# Substitutions in a nanobody against a Lactobacillus iners dehydratase

The starting design is a 114-residue nanobody that sits against a mostly helical patch of a 3-dehydroquinate dehydratase family protein from Lactobacillus iners. All structures and outcomes here are computed predictions, untested by experiment.

Target sequence: MQNYEEIIFNNLEKRKVIINQKTTEPEIIAQALKCNNLSQMMEWRIDYYEHATEIDRLLALNQQIHQQAPQLQILTTFRSQKLGGKTELCSEDAYLNLVELLINFNFGTAIDIELDHTPDRVNDLIKKAKNKHLLIREYHN

Starting nanobody: QVQLQESGGGLVQAGGSLRLSCAASGSSSRFSAAGWYRQAPGKQREFVAISVSSITKYAGSVKGRFTISRDNAKNTVYLQMNSLEPEDTAVYYCNVFYGLDSYWGQGTQVTVSA

Modelled complex:
Amino acid sequence: MQNYEEIIFNNLEKRKVIINQKTTEPEIIAQALKCNNLSQMMEWRIDYYEHATEIDRLLALNQQIHQQAPQLQILTTFRSQKLGGKTELCSEDAYLNLVELLINFNFGTAIDIELDHTPDRVNDLIKKAKNKHLLIREYHN
Amino acid sequence: QVQLQESGGGLVQAGGSLRLSCAASGSSSRFSAAGWYRQAPGKQREFVAISVSSITKYAGSVKGRFTISRDNAKNTVYLQMNSLEPEDTAVYYCNVFYGLDSYWGQGTQVTVSA
Repeated sequence: MQNYEEIIFNNLEKRKVIINQKTTEPEIIAQALKCNNLSQMMEWRIDYYEHATEIDRLLALNQQIHQQAPQLQILTTFRSQKLGGKTELCSEDAYLNLVELLINFNFGTAIDIELDHTPDRVNDLIKKAKNKHLLIREYHN
Repeated sequence: QVQLQESGGGLVQAGGSLRLSCAASGSSSRFSAAGWYRQAPGKQREFVAISVSSITKYAGSVKGRFTISRDNAKNTVYLQMNSLEPEDTAVYYCNVFYGLDSYWGQGTQVTVSA
């Protein structure tokens, strides 16, 4: 069975996604290929990736996903540990810095932004994502 | 404590070139990523360029004119700015990463006259 979720973006658009919670690069890529073959949007839970905090490995994996699944629509999500995520970060700013990198490096067509962080930084990330025409899931609670 | 020393800003005529430098000190580790942002008066700070390992990214407005590079031995990141336009006028900020923690320089003014 596929792990489904319905996502409501901040522009009120609704989409069904298949959740990718795989831990290894081959498994993450295999799930991305499956979603691409089904023409389904994928939520990539980056916090499940065993190397999620190794920026160079994360960027290389993203390049591989886009090369192998060029039409895949991706909601990119790093769920912080305080909200149930699977990777601990070394500081509050590390979450915000990671999300900014995901936006800057065009990881997906949609981005998850947790609202329960420094308000000025969160607002800046939302503005950056809007300027890049990303769909935004604002996450709280 | 991490300290950043920015240099290379100034006044230049349109079509000219400048090279910005940002030297990092105060950590025994090398930075994992480094980049440049800029802020014009009354505008939000905007992304210019970033370098992570062998991967670089540029804002569309500067692609082909600006080149980011690094000297790992000197723990320094550079921004070569060619074919400068008045729209490039801004305070330029260096941003370096140690892991996912980032540090910002104080900024250096670049002014491009017509």

Numbering is sequential along each chain, with no antibody scheme. From CDR2, the binder's I50, V52, I55 and K57 gather around target F105, with V52 and I55 also reaching target L59. In CDR3, F97 rests on target N97, which forms hydrogen bonds with binder S102 and the backbone of binder L100. That leucine nestles among target T53, I55, A94 and L98. Framework Y37 makes a hydrogen bond to target E100.

## I50V

Binder I50 lies against target F105, so what happens when it becomes the shorter valine?

The candidate scores far below the starting design and is dropped. It has no reliable modelled placement on the target. The extra carbon of isoleucine may be needed to reach the aromatic ring.

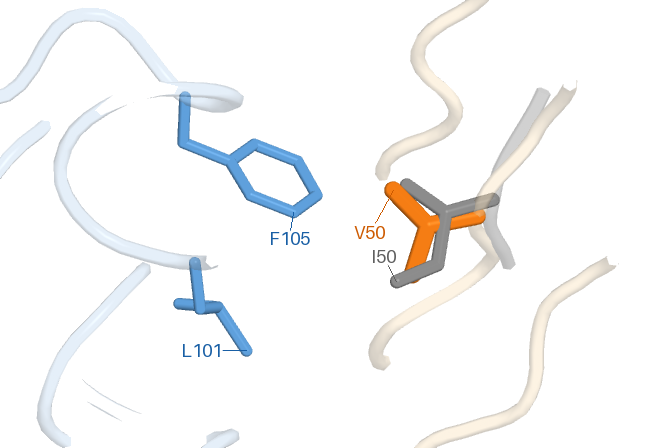
I50V beside target L101 and F105, with the old side chain gray, the new one orange and target residues blue. Each close-up shows one of several predicted models, with close polar atoms joined by dashes; only those that persist from model to model count as bonds in the text.

## S102A

How does the design respond when alanine replaces binder S102, a hydrogen-bond partner of target N97?

It is a better predicted binder, and S102A is kept. Alanine only grazes N97, while binder Q44 gains contact with target K127 and binder V52 with target D56. The hydrogen bond appears dispensable, perhaps because it does not repay the cost of stripping water from the hydroxyl.

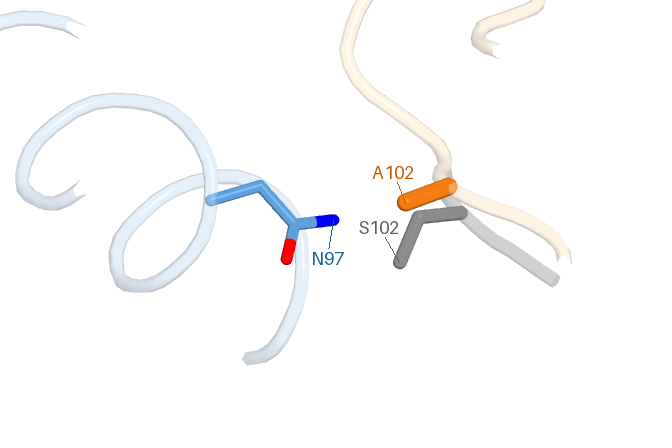
S102A with target N97.

## K57R

Binder K57 leans on target F105; how does arginine compare?

It scores level with the best design so far, so lysine stays. Arginine also lies on F105, plausibly because both have a carbon stretch that can rest on a ring.

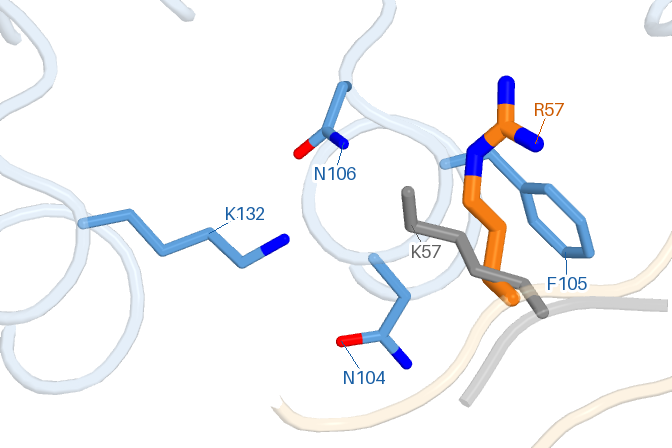
K57R near target N104, F105, N106 and K132.

## G99V

What follows from putting valine at binder G99, which just brushes target I55?

The result is a far poorer predicted binder with no dependable pose, and glycine remains. A branched side chain may crowd the target or prevent a CDR3 bend that positions binder L100.

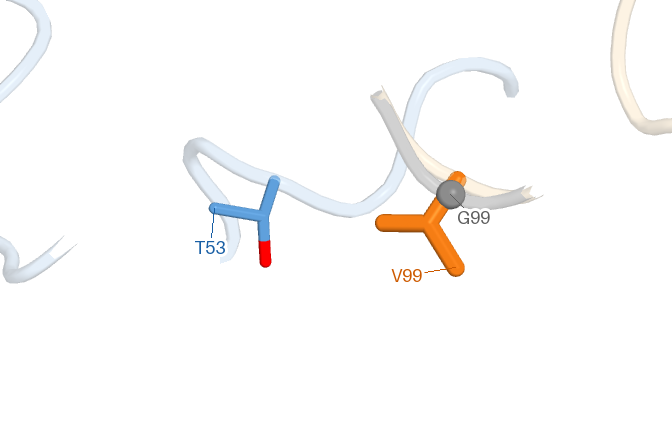
G99V with target T53.

## D101G

Binder D101 lightly touches target C90, S91, A94 and N97, so what does glycine do in its place?

It is predicted to destabilize the complex severely, leaving the pose uncertain, and is discarded. Such faint contacts do not explain the loss. Glycine may make the loop too flexible.

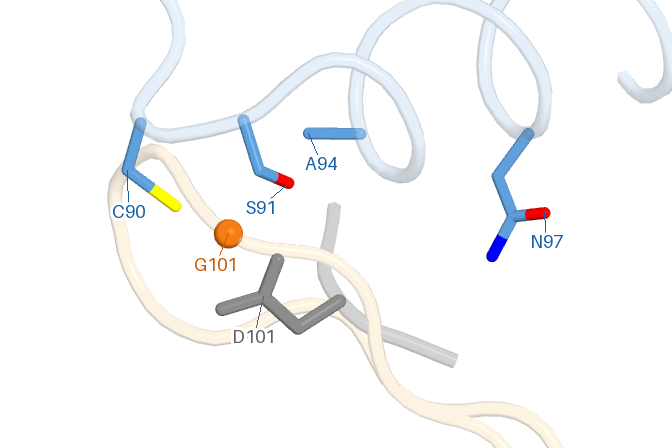
D101G among target C90, S91, A94 and N97.

## S32G and V52T

Binder S32 skims target I55, and V52 contacts target I55, D56, L59 and F105. What if they become glycine and threonine?

Predicted binding is about unchanged, and neither is adopted. G32 has no lasting contact, and the more polar T52 keeps only D56. Binder A33 now meets target I55, F47 meets target F105, and Q44 hydrogen-bonds to target N131, while Y37 loses its bond to target E100. Gains and losses may cancel, though the two substitutions cannot be judged separately.

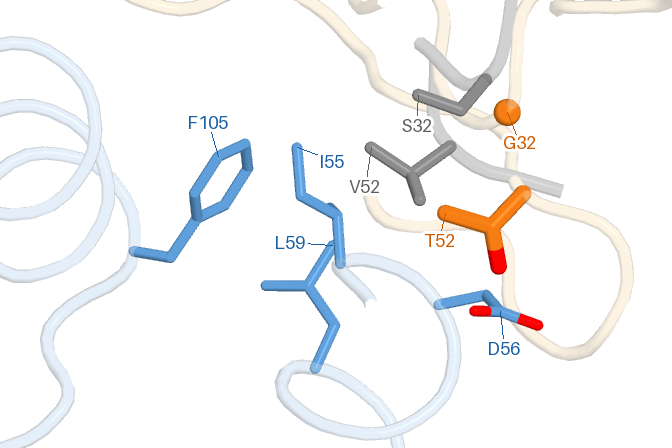
V52T and S32G with target I55, D56, L59 and F105.

## F97T

Binder F97 presses against target I55, N97 and L101; how does threonine fare there?

This candidate falls far below the best design so far and is set aside. No convincing pose emerges. A small, polar side chain probably cannot cover the largely nonpolar surface beneath the ring.

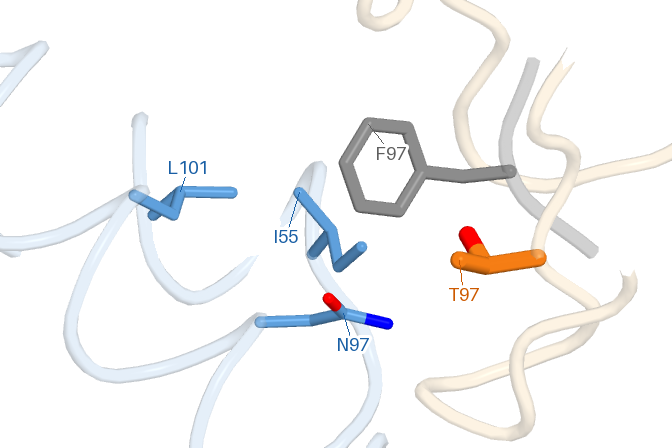
F97T facing target I55, N97 and L101.

## K57Y and A102S

Binder K57 rests on target F105, and A102 grazes target N97. What comes of tyrosine at 57 together with serine at 102?

The pair is predicted to bind more weakly and is not kept. Y57 leaves F105 for target L59 and Q63, hydrogen-bonding to the L59 backbone, while S102 only brushes N97. Binder Q44 bonds to target N131 and F47 meets target F105, but Y37 loses its bond to target E100. Serine has already scored below alanine here, so tyrosine need not be the cause.

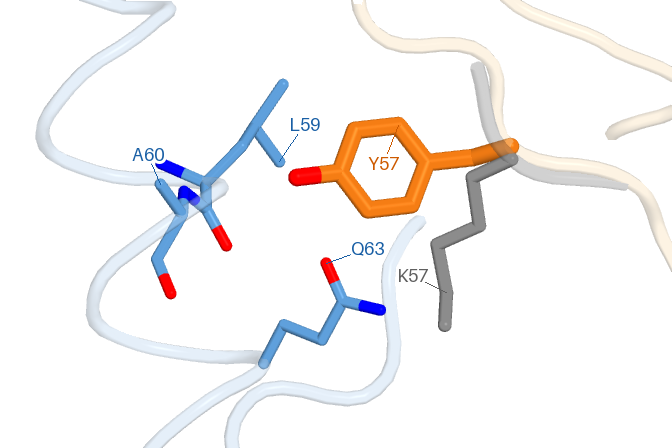
K57Y near target L59, A60 and Q63, with the old binder laid onto the new pose.

## I55Q

In the best design so far, binder I55 touches target L59 and Q63. What does glutamine change?

The candidate scores above its parent, and I55Q is carried forward. Q55 lies against target L59 and F105, although binder Y37 loses a hydrogen bond to target N104 and Q44 leaves target K127. Glutamine may offer its carbons for packing while its amide stays near water, but these mixed changes do not clearly explain the gain.

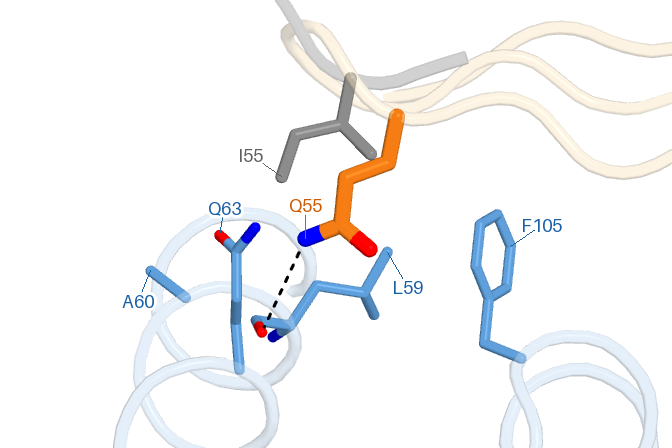
I55Q with target L59, A60, Q63 and F105.

## A33W

Binder A33 has only a glancing contact with target I55, so what is the effect of a much larger tryptophan?

It makes a poorer predicted binder, and alanine stays. W33 covers target I55 and L101, and binder L100 reaches target L89, but binder F97 loses target I55. The new ring may compete with F97 for the same surface.

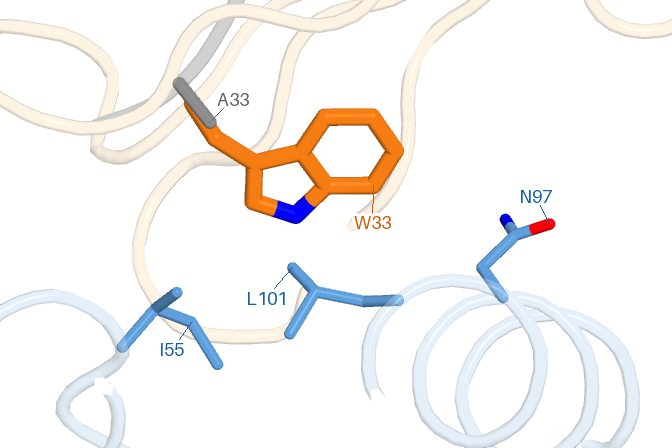
A33W facing target I55, N97 and L101.

## S54G

What happens when binder S54, which has no persistent target contact, becomes glycine?

The prediction hardly moves, and serine is retained. Glycine is also out of contact, though neighboring Q55 picks up target Q63. The side chain at 54 seems to contribute little.

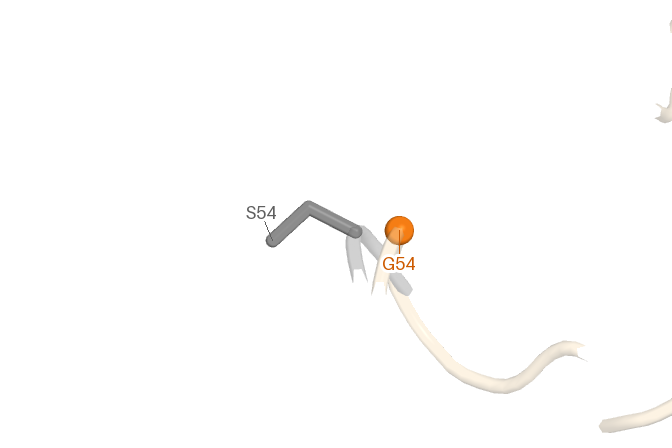
S54G, with no target residue close enough to draw.

## S53Y and A102E

Binder S53 skims target D56, and A102 skims target N97. How do tyrosine and glutamate do at these positions?

Together they are predicted to bind far more weakly, with no trustworthy pose, and both are dropped. Tyrosine could be too bulky, or glutamate could be repelled by target E100; the pair does not reveal which matters.

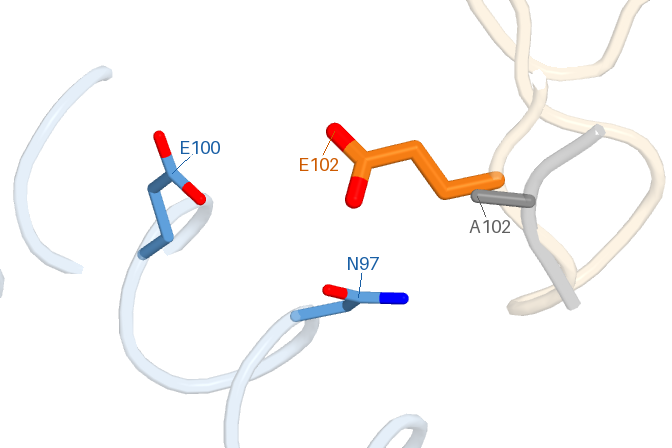
A102E near target N97 and E100.

## F97G

Binder F97 now sits on target I55 and N97; what if glycine removes the side chain altogether?

The candidate scores far below the best design so far, so phenylalanine stays. As with threonine, the pose is unresolved, which suggests that this position needs a large nonpolar group.

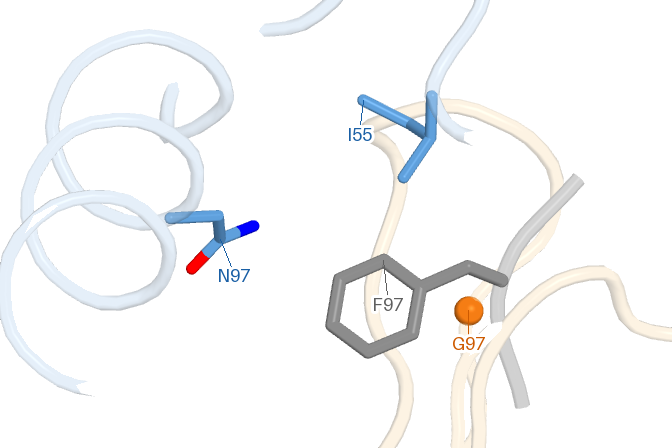
F97G with target I55 and N97.

## V52A

Binder V52 contacts target I55, L59 and F105, so how does the smaller alanine compare?

It is predicted to stabilize the complex and joins the design. A52 touches only F105. Binder Y37 regains its hydrogen bond to target N104 while losing packing against target E100, and binder F97 reaches target L101. Less bulk may let the surrounding residues settle better, which would fit the lack of gain with valine-sized threonine in the earlier pair.

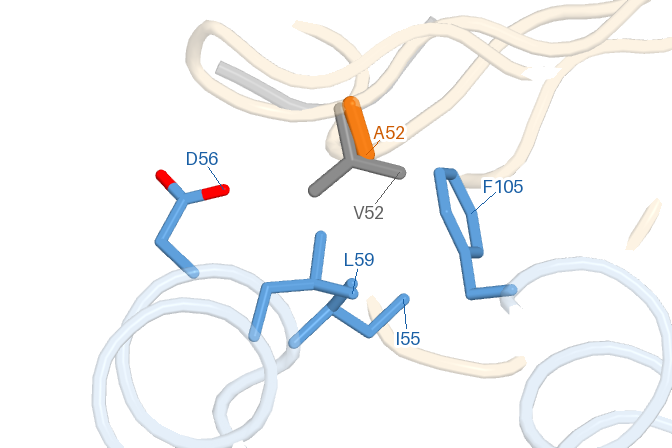
V52A among target I55, D56, L59 and F105.

## A34G

Binder A34 makes no consistent contact with the target; what does trimming it to glycine do?

The two versions score about alike, and alanine remains. G34 makes no steady contact either, so the methyl group appears unimportant to the interface.

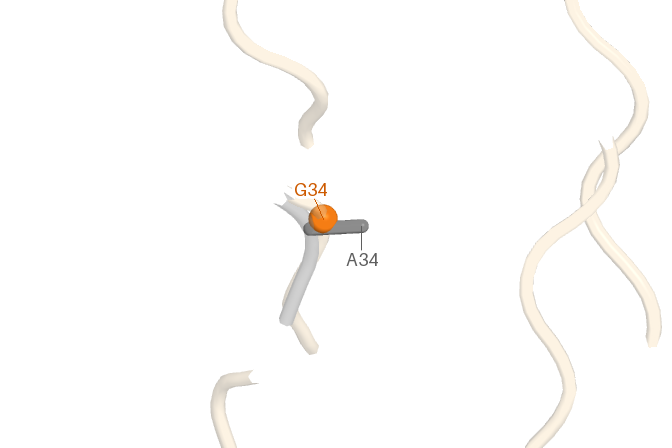
A34G, with no target residue near enough to show.

## S32K

Binder S32 now rests against target I55. What follows if it becomes lysine?

Predicted binding stays much the same, and the substitution is not taken up. K32 merely grazes target D56, with no evident benefit from the opposite charges. Along with the earlier glycine, this suggests a tolerant position.

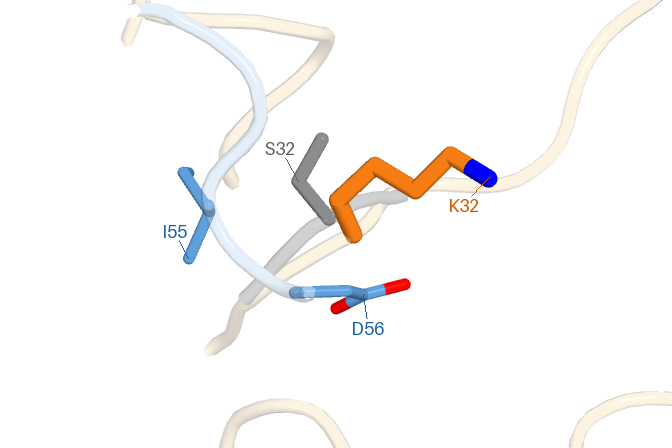
S32K beside target I55 and D56.

## K57M

How does uncharged methionine perform in place of binder K57, which lies on target F105?

It scores on a par with lysine, which is retained. M57 contacts target F105 and N106. Since lysine, arginine and methionine behave alike, a long flexible chain probably matters more than charge.

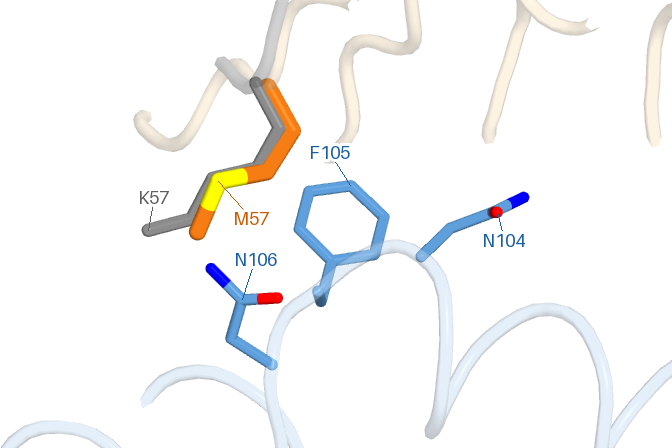
K57M with target N104, F105 and N106.

## Q55I and D101T

Binder Q55 lies on target L59 and F105 and hydrogen-bonds to the L59 backbone, while D101 brushes target C90 and N97. What happens with isoleucine back at 55 and threonine at 101?

This candidate is predicted to bind more tightly, and both substitutions are kept. I55 retains L59 and F105 without the hydrogen bond, and T101 just touches N97. Threonine may restrain the loop in a way glycine could not, and isoleucine may fit better now that position 52 is alanine. Neither can be credited alone, especially as glutamine earlier scored above isoleucine.

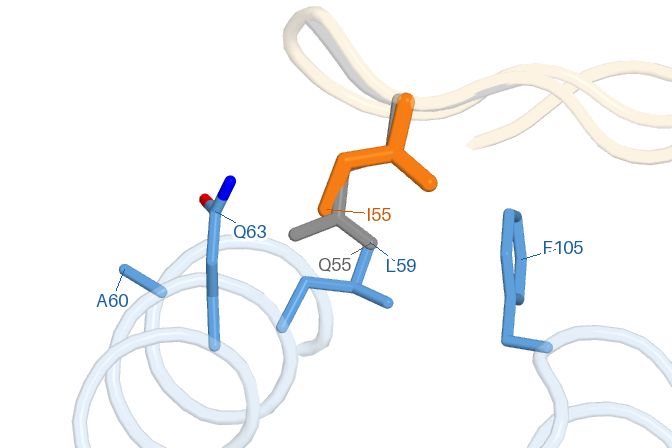
Q55I near target L59, A60, Q63 and F105.

## The resulting design

The best design overall carries V52A, D101T and S102A, with position 55 returned to isoleucine. It is a far better predicted binder than the start, and its interface is modelled with confidence.

Final sequence: QVQLQESGGGLVQAGGSLRLSCAASGSSSRFSAAGWYRQAPGKQREFVAISASSITKYAGSVKGRFTISRDNAKNTVYLQMNSLEPEDTAVYYCNVFYGLTAYWGQGTQVTVSA

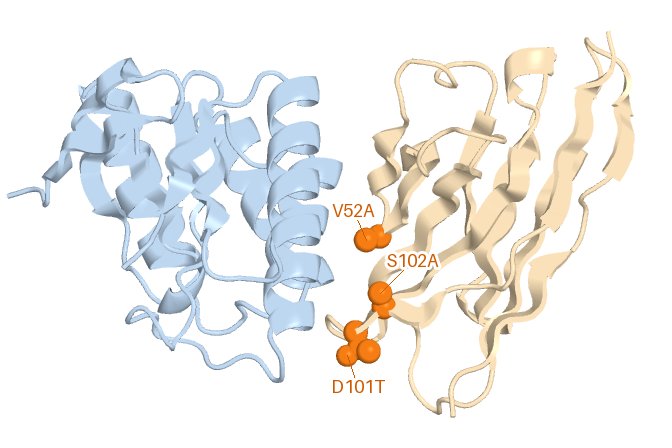
The whole final complex, with the target pale blue, the binder pale orange and side chains that differ from the start as orange spheres.

## What this target wants from a binder

The predictions favor nonpolar packing around target F105, supplied by binder I50, A52, I55 and K57. Position 50 prefers isoleucine to valine, 52 does best small, and 57 accepts long flexible chains. At 55, which also covers target L59, isoleucine or glutamine can serve, depending on the surrounding sequence.

In CDR3, they favor a large ring at 97 against target N97 and L101, glycine at 99, and alanine at 102. Threonine is acceptable at 101, at least alongside I55. Binder L100 fits among target T53, A94 and L98 and bonds to N97 through its backbone. From the framework, Y37 hydrogen-bonds to target E100 and N104, and F47 rests on N104. These last three binder residues are never varied, so their importance is inferred from contacts alone.

The predictions argue against shrinking binder positions 50 or 97, and against valine at 99, glycine at 101, tryptophan at 33, and the pairs S53Y with A102E and K57Y with A102S. The substitutions tried at 32, 34 and 54 make little difference. Added contacts alone are a poor guide here, since slightly smaller side chains at 52 and 102 improve the prediction while touching the target less.